Designing a minibinder for a DnaJ-like protein

The target is a DnaJ-like protein from Natrialbaceae, or possibly one domain of it: MSDENTEVTDHIAWPNSFPRTPPAERTSYPGGFQVTRSEAFQNVLEELATWDGITDVQLKSGAEHQTRNPNKPYANASAEDPGVVAYFTKDGEQMAAACDRWDNLRDNAQDLYHFLHETRMQEQ

The starting binder is: MKYFIAVLESPLGIYIFYEIDDPSEETVEKAIKYIEKVYKNDPEKRKENIEFLLKIVEELKKEQ

Backbone model:
């Protein structure tokens, strides 16, 4: 029995103190990203793997994730909640970064990737 | 120990955020300093992120 009607499922696991973008304000990313959803999720994972001091990465979304690769959704899984959340440990501290500004998983994952990449560059 | 770190691209943008149950004054100060480091060259984003962090802190304090 899936938990398709509950916001407390572990699929997305949105951090309690993070606000949610109202669904009516979500659009697609202007101009579009030139990656697939799978590539966007992979970009997030590779960025976090490159970032010194980061461990314990879990990338979550509102779609069903693969049993063999829990950090990625199945290619055609749908989700009512387009948000993407990365949980990780950074220098021993638990952190999360999340994006739900856009109306689809690909755009939220790719925008999250760009944000993480820029943040890593600023920390250096 | 947990810290607030909020980094925003827009008012409803992307966040990096420690999960916290009870934000202390010390934790909020550390989060503000991190925002100032990340956005050292972007005063508008720095201001937006700090204001948003403070709103989140206020909402957490109001949760019984």

Every structure and outcome here is a computer's prediction, and none comes from the bench.

What does K40V do to the starting design? Binder Lys40 sits in a loop and has no contacts to name, since the design has no dependable position on the target. The variant is predicted to bind more weakly. It has no clear position either, so contacts cannot say why.

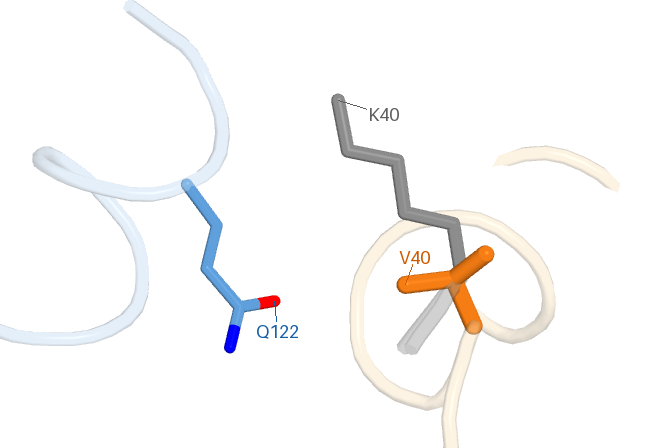
K40V near target Gln122, with the old side chain gray, the new one orange and target residues blue. The close-ups each come from a single predicted structure, whose polar contacts are dashed; only those that persist from model to model count as bonds in the text.

How about L12M? Binder Leu12, in another loop, likewise has no known partner. Predicted binding is essentially unchanged. Methionine is another flexible, greasy side chain, and the binder remains unplaced.

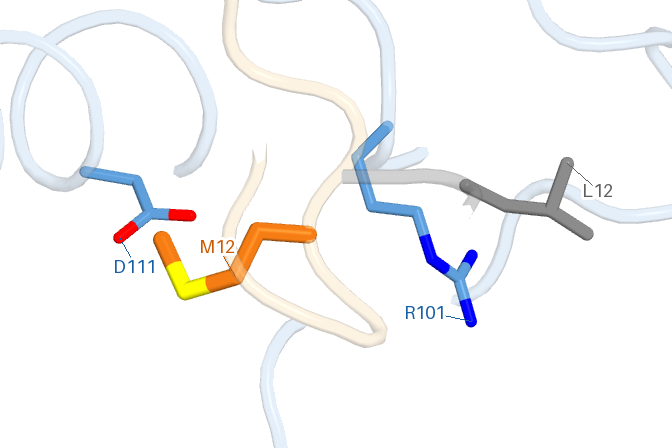
L12M with target Arg101 and Asp111.

What happens with L60G, at a leucine in the binder's second helix that has no established contacts? The modelled interaction gets weaker. No reliable pose emerges, though glycine often destabilizes helices and may do so here.

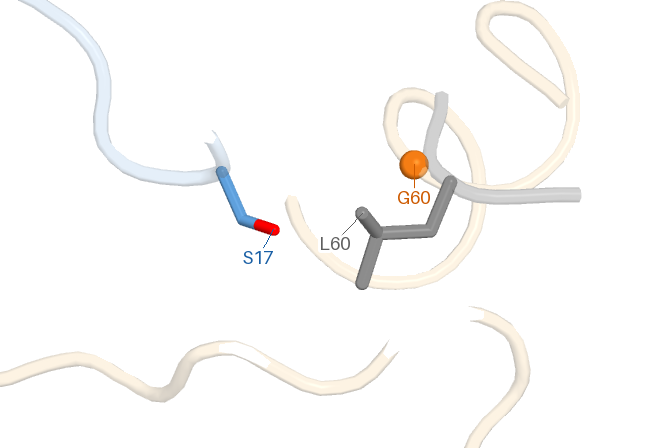
L60G with target Ser17.

How do I5L, G13A and F52H fare together? These binder positions lie in the first strand, a loop and the second helix, all without known partners. The trio comes out behind in the prediction. With the pose still uncertain, no single swap can be blamed.

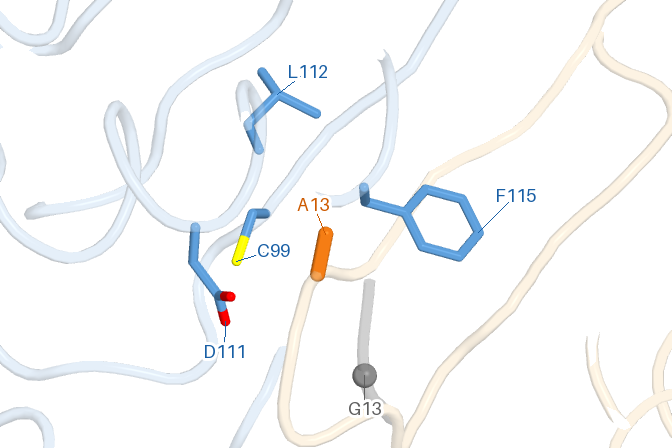
G13A with target Cys99, Asp111, Leu112 and Phe115.

What about Y34H, in the binder's first helix, where Tyr34 has no assignable contacts? It underperforms in silico. The smaller, more polar ring yields no trustworthy pose to explain the result.

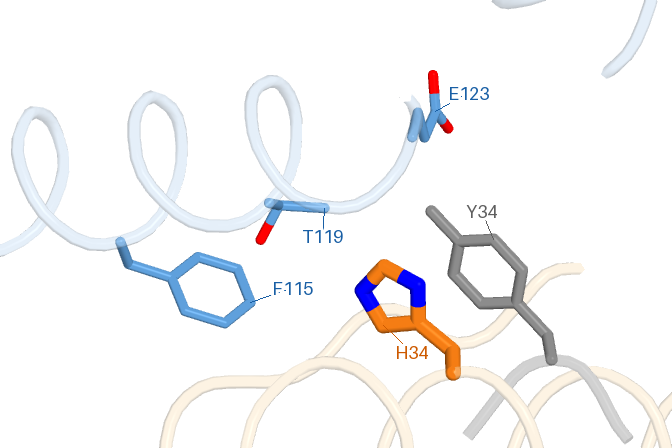
Y34H with target Phe115, Thr119 and Glu123.

And Y34P, at the same tyrosine? Predicted binding is reduced, and the binder stays unplaced. Proline cannot donate a backbone hydrogen bond, so it may disturb the helix.

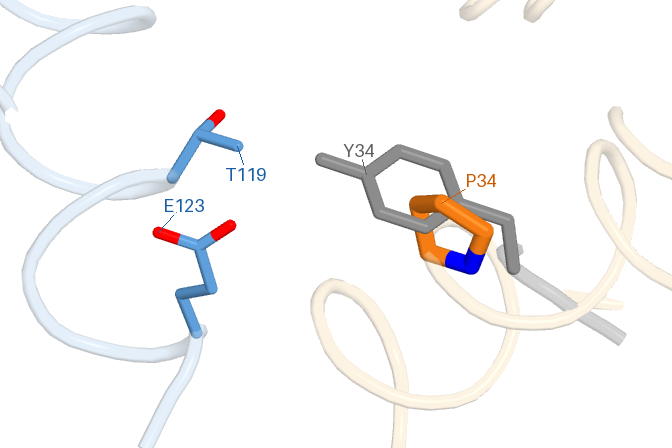
Y34P with target Thr119 and Glu123.

What does L12D do in place of the binder's loop leucine, which has no known contacts? The design is predicted to bind far more tightly and becomes the current lead. It now has a credible pose, with Asp12 against target Trp102 and Asp111. Two neighboring aspartates should repel, so contacts alone do not explain the gain. Perhaps a short polar residue shapes this turn better than leucine or methionine.

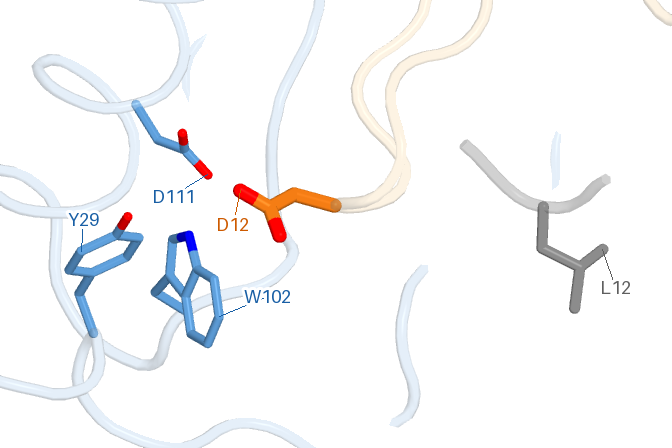
L12D with target Tyr29, Trp102 and Asp111.

What follows from I14Y? Ile14, on the binder's second strand, nestles among target Cys99, Asp111, Leu112 and Phe115. The modelled interaction gets much weaker. Tyr14 only grazes target Phe18 and Ala98, while binder Ser10 and Asp12 lose their contacts. The pocket is probably too small for tyrosine.

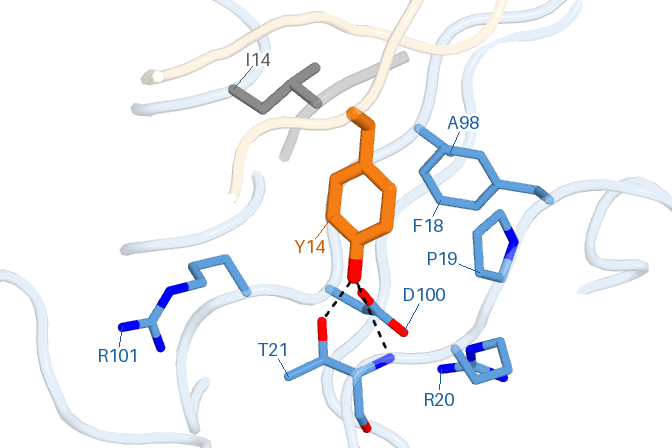
I14Y with target Phe18, Ala98, Asp100 and Arg101.

How does a round of F17L, Y34F and Y39F go? Binder Phe17 lies against target Pro15, Phe18 and Ala96, pairing backbones with Ala96. Binder Tyr34 touches target Lys90 and hydrogen-bonds to Glu123, while binder Tyr39 brushes target Gln122. The variant falls far behind in the prediction. Leu17 and Phe39 keep those contacts, but Phe34, now against target Lys90 and Met95, loses the hydrogen bond. Binder Lys40 also releases the backbone of target Gln122, and binder Phe52 leaves target Phe18. The missing hydroxyl at position 34 is a plausible cause, though this round does not isolate it.

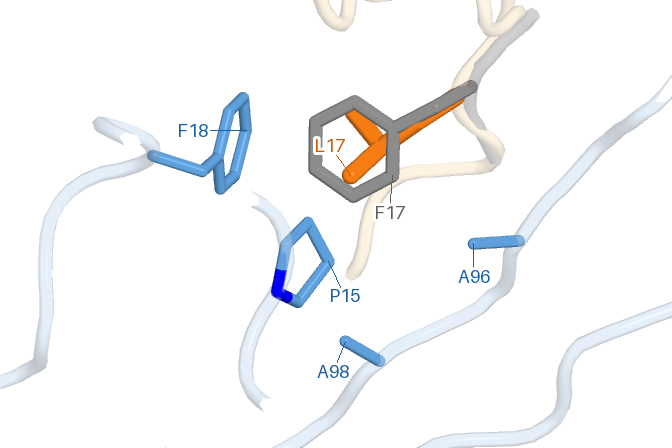
F17L with target Pro15, Phe18, Ala96 and Ala98.

What about Y18W with V38H? Binder Tyr18 rests on target Met95, and binder Val38 on target Thr119. Predicted binding is reduced. Both replacements keep those partners, and His38 adds contact and a backbone hydrogen bond with target Gln122. However, binder Tyr34, Lys37 and Lys40 lose contacts with target Lys90, Glu123 and Gln122, respectively. The extra bulk may nudge the binder's first helix aside.

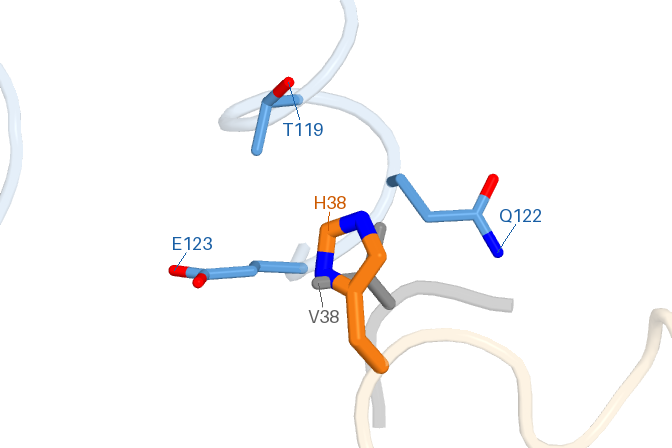
V38H with target Thr119, Gln122 and Glu123.

What do E9L, S10Q and E19K bring? Binder Glu9 skims target Phe115 and binder Ser10 leans on it, while binder Glu19 touches target Gln94 and pairs with its backbone. The combination underperforms badly in silico. Gln10 stays on target Phe115, but Leu9 and Lys19 find no lasting partner, and binder Asp12 loses its contacts. The second strand seems to loosen at both ends, though which swap is responsible is unclear.

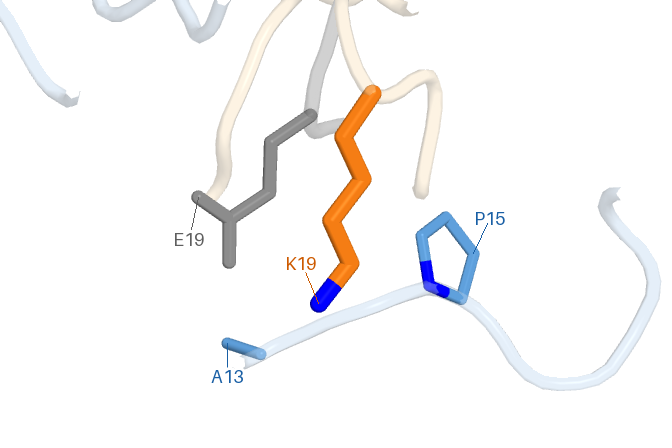
E19K with target Ala13 and Pro15.

How do Y15L, K37Y and K40H play out? Binder Tyr15 touches target Phe18 and pairs backbones with Ala98. Binder Lys37 meets target Glu123, and binder Lys40 hydrogen-bonds to the backbone of target Gln122 and Gln124. The variant is predicted to bind much more weakly. It no longer has a clear pose, possibly because the strand and the helix end both lose anchors.

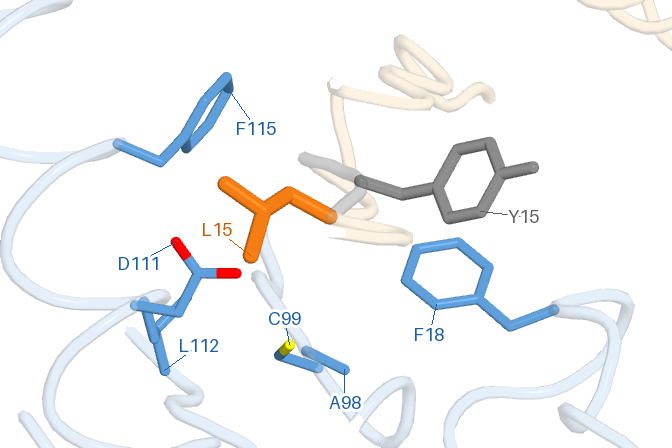
Y15L with target Phe18, Ala98, Cys99 and Phe115.

What happens with A6G and F17N? Binder Ala6 and Phe17 both touch target Phe18, and Phe17 also covers target Pro15 and Ala96. Predicted binding drops sharply, and the pose becomes unreliable. Both swaps strip nonpolar surface from this patch and introduce poorer strand formers, so either could be responsible.

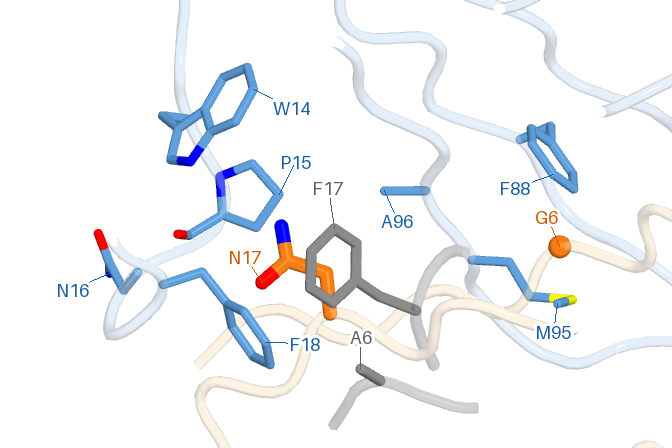
F17N and A6G with target Pro15, Phe18 and Ala96.

And K37E with K40E? These binder lysines hold target Glu123 and the backbone of Gln122 and Gln124. The modelled interaction weakens greatly, leaving no dependable pose. The glutamates probably repel target Glu123 and the chain's terminal carboxylate, and their side chains cannot donate hydrogen bonds as lysine does.

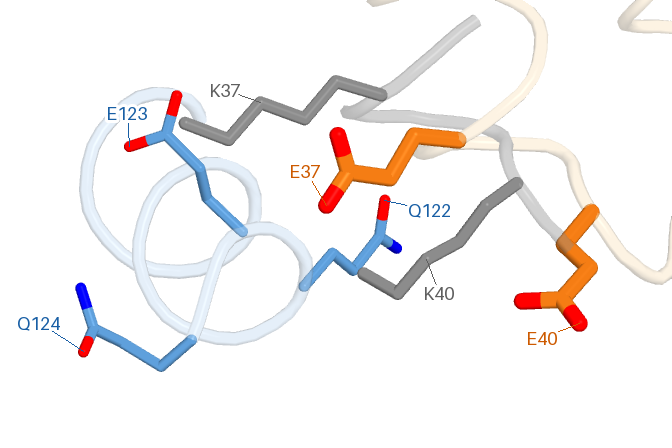
K40E and K37E with target Gln122, Glu123 and Gln124.

What does Y34T do alone, replacing the binder tyrosine that spans target Lys90 and Glu123? It comes out far behind in the prediction, with no settled pose. Threonine has a hydroxyl but little reach. Alongside the histidine, proline and phenylalanine variants, this suggests that the site needs both tyrosine's long ring and its polar tip.

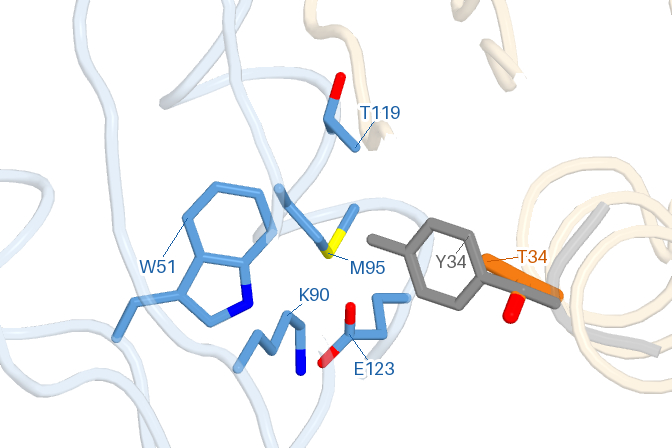
Y34T with target Lys90, Met95 and Glu123.

How does the binder respond to F4A, F17Y and E19I? Its Phe4 touches target Pro15, Tyr87 and Ala96, its Phe17 covers target Pro15, Phe18 and Ala96, and its Glu19 pairs with target Gln94. Predicted binding is improved, and all three swaps join the current lead. Ala4 touches target Pro15 and Phe18 and makes a backbone hydrogen bond to Ser17, while Tyr17 keeps the old contacts. Ile19 retains the pairing and extends onto target Met95 and Ala96. A nonpolar, strand-favoring residue may suit that spot better than glutamate or lysine, but the credit cannot be divided.

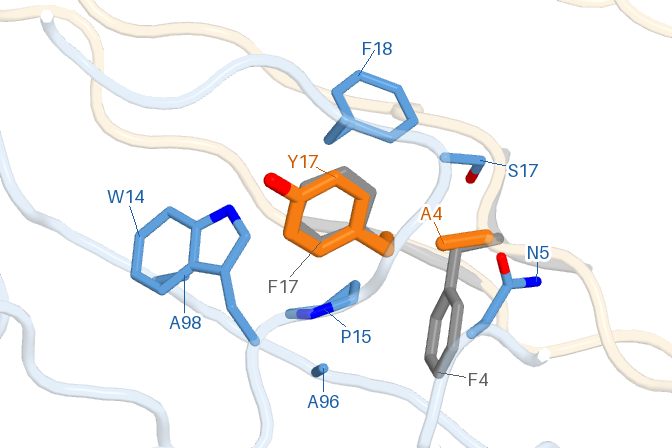
F17Y and F4A with target Pro15, Ser17, Phe18 and Ala96.

What comes of L8F with S10G? Binder Leu8 hardly reaches target Phe115 and Thr119, while binder Ser10 rests on Phe115. The pair outperforms the current lead in silico and is carried forward. Phe8 sits firmly against both target residues, and as Gly10 recedes, binder Pro11 meets target Phe115. Binder Asp12 also reaches target Arg101, although a few contacts elsewhere lapse, including binder Lys2's hydrogen bond to target Gln94. The ring likely fills a gap, perhaps with glycine making room.

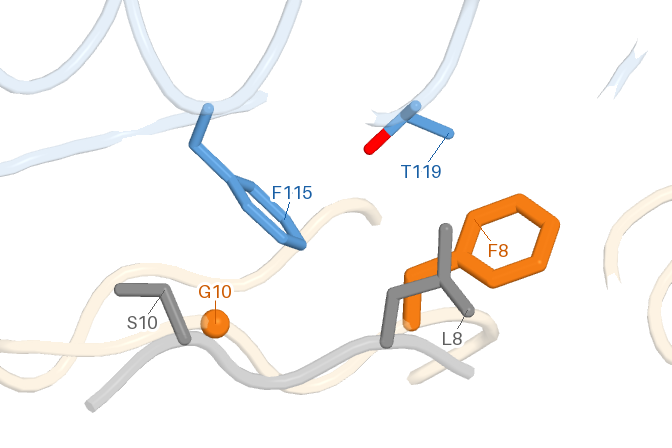
L8F and S10G with target Phe115 and Thr119.

What about K2H, at a binder lysine that now has no steady partner? The variant is predicted to bind far more weakly. His2 just brushes target Asn16, while binder Asp12 loses target Asp111 and binder Lys40 lets go of the backbone of target Gln122 and Glu123. Local contacts do not explain such distant effects.

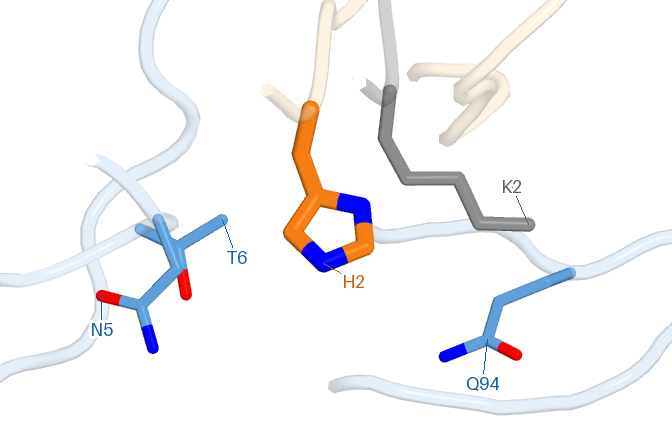
K2H with target Asn5, Thr6 and Gln94.

The best design carries F4A, L8F, S10G, L12D, F17Y and E19I. It has a confident modelled interface and is predicted to bind far more tightly than the start. Its sequence is: MKYAIAVFEGPDGIYIYYIIDDPSEETVEKAIKYIEKVYKNDPEKRKENIEFLLKIVEELKKEQ

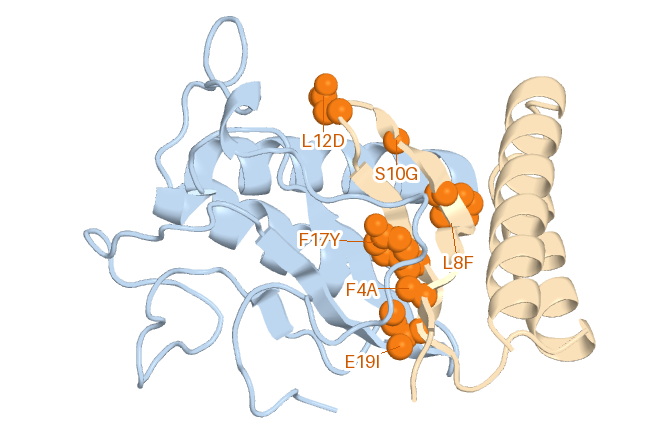
The final complex, with the target pale blue, the binder pale orange and the changed side chains as orange spheres.

The predictions favor a binder that lays a strand along the target's own, pairing binder Tyr15, Tyr17 and Ile19 with the backbone of target Ala98, Ala96 and Gln94. Nonpolar and aromatic side chains cover the patches on either side. Binder Ala6, Tyr15, Tyr17, Phe52 and Ile56 surround target Phe18, while binder Phe8, Pro11, Ile14 and Ile16 gather around target Phe115.

At the edges, the favored chemistry is polar: aspartate at binder position 12 near target Arg101 and Trp102, tyrosine at 34 bonding to target Glu123, and lysines at 37 and 40 facing the target's C-terminus. Binder Lys30 adds a salt bridge to target Glu93.

The predictions argue against a bulky ring at binder position 14, any of the tested replacements for Tyr34, and histidine in place of Lys2. On the evidence of combined swaps, they also disfavor acids at 37 and 40 and stripping nonpolar cover from target Phe18.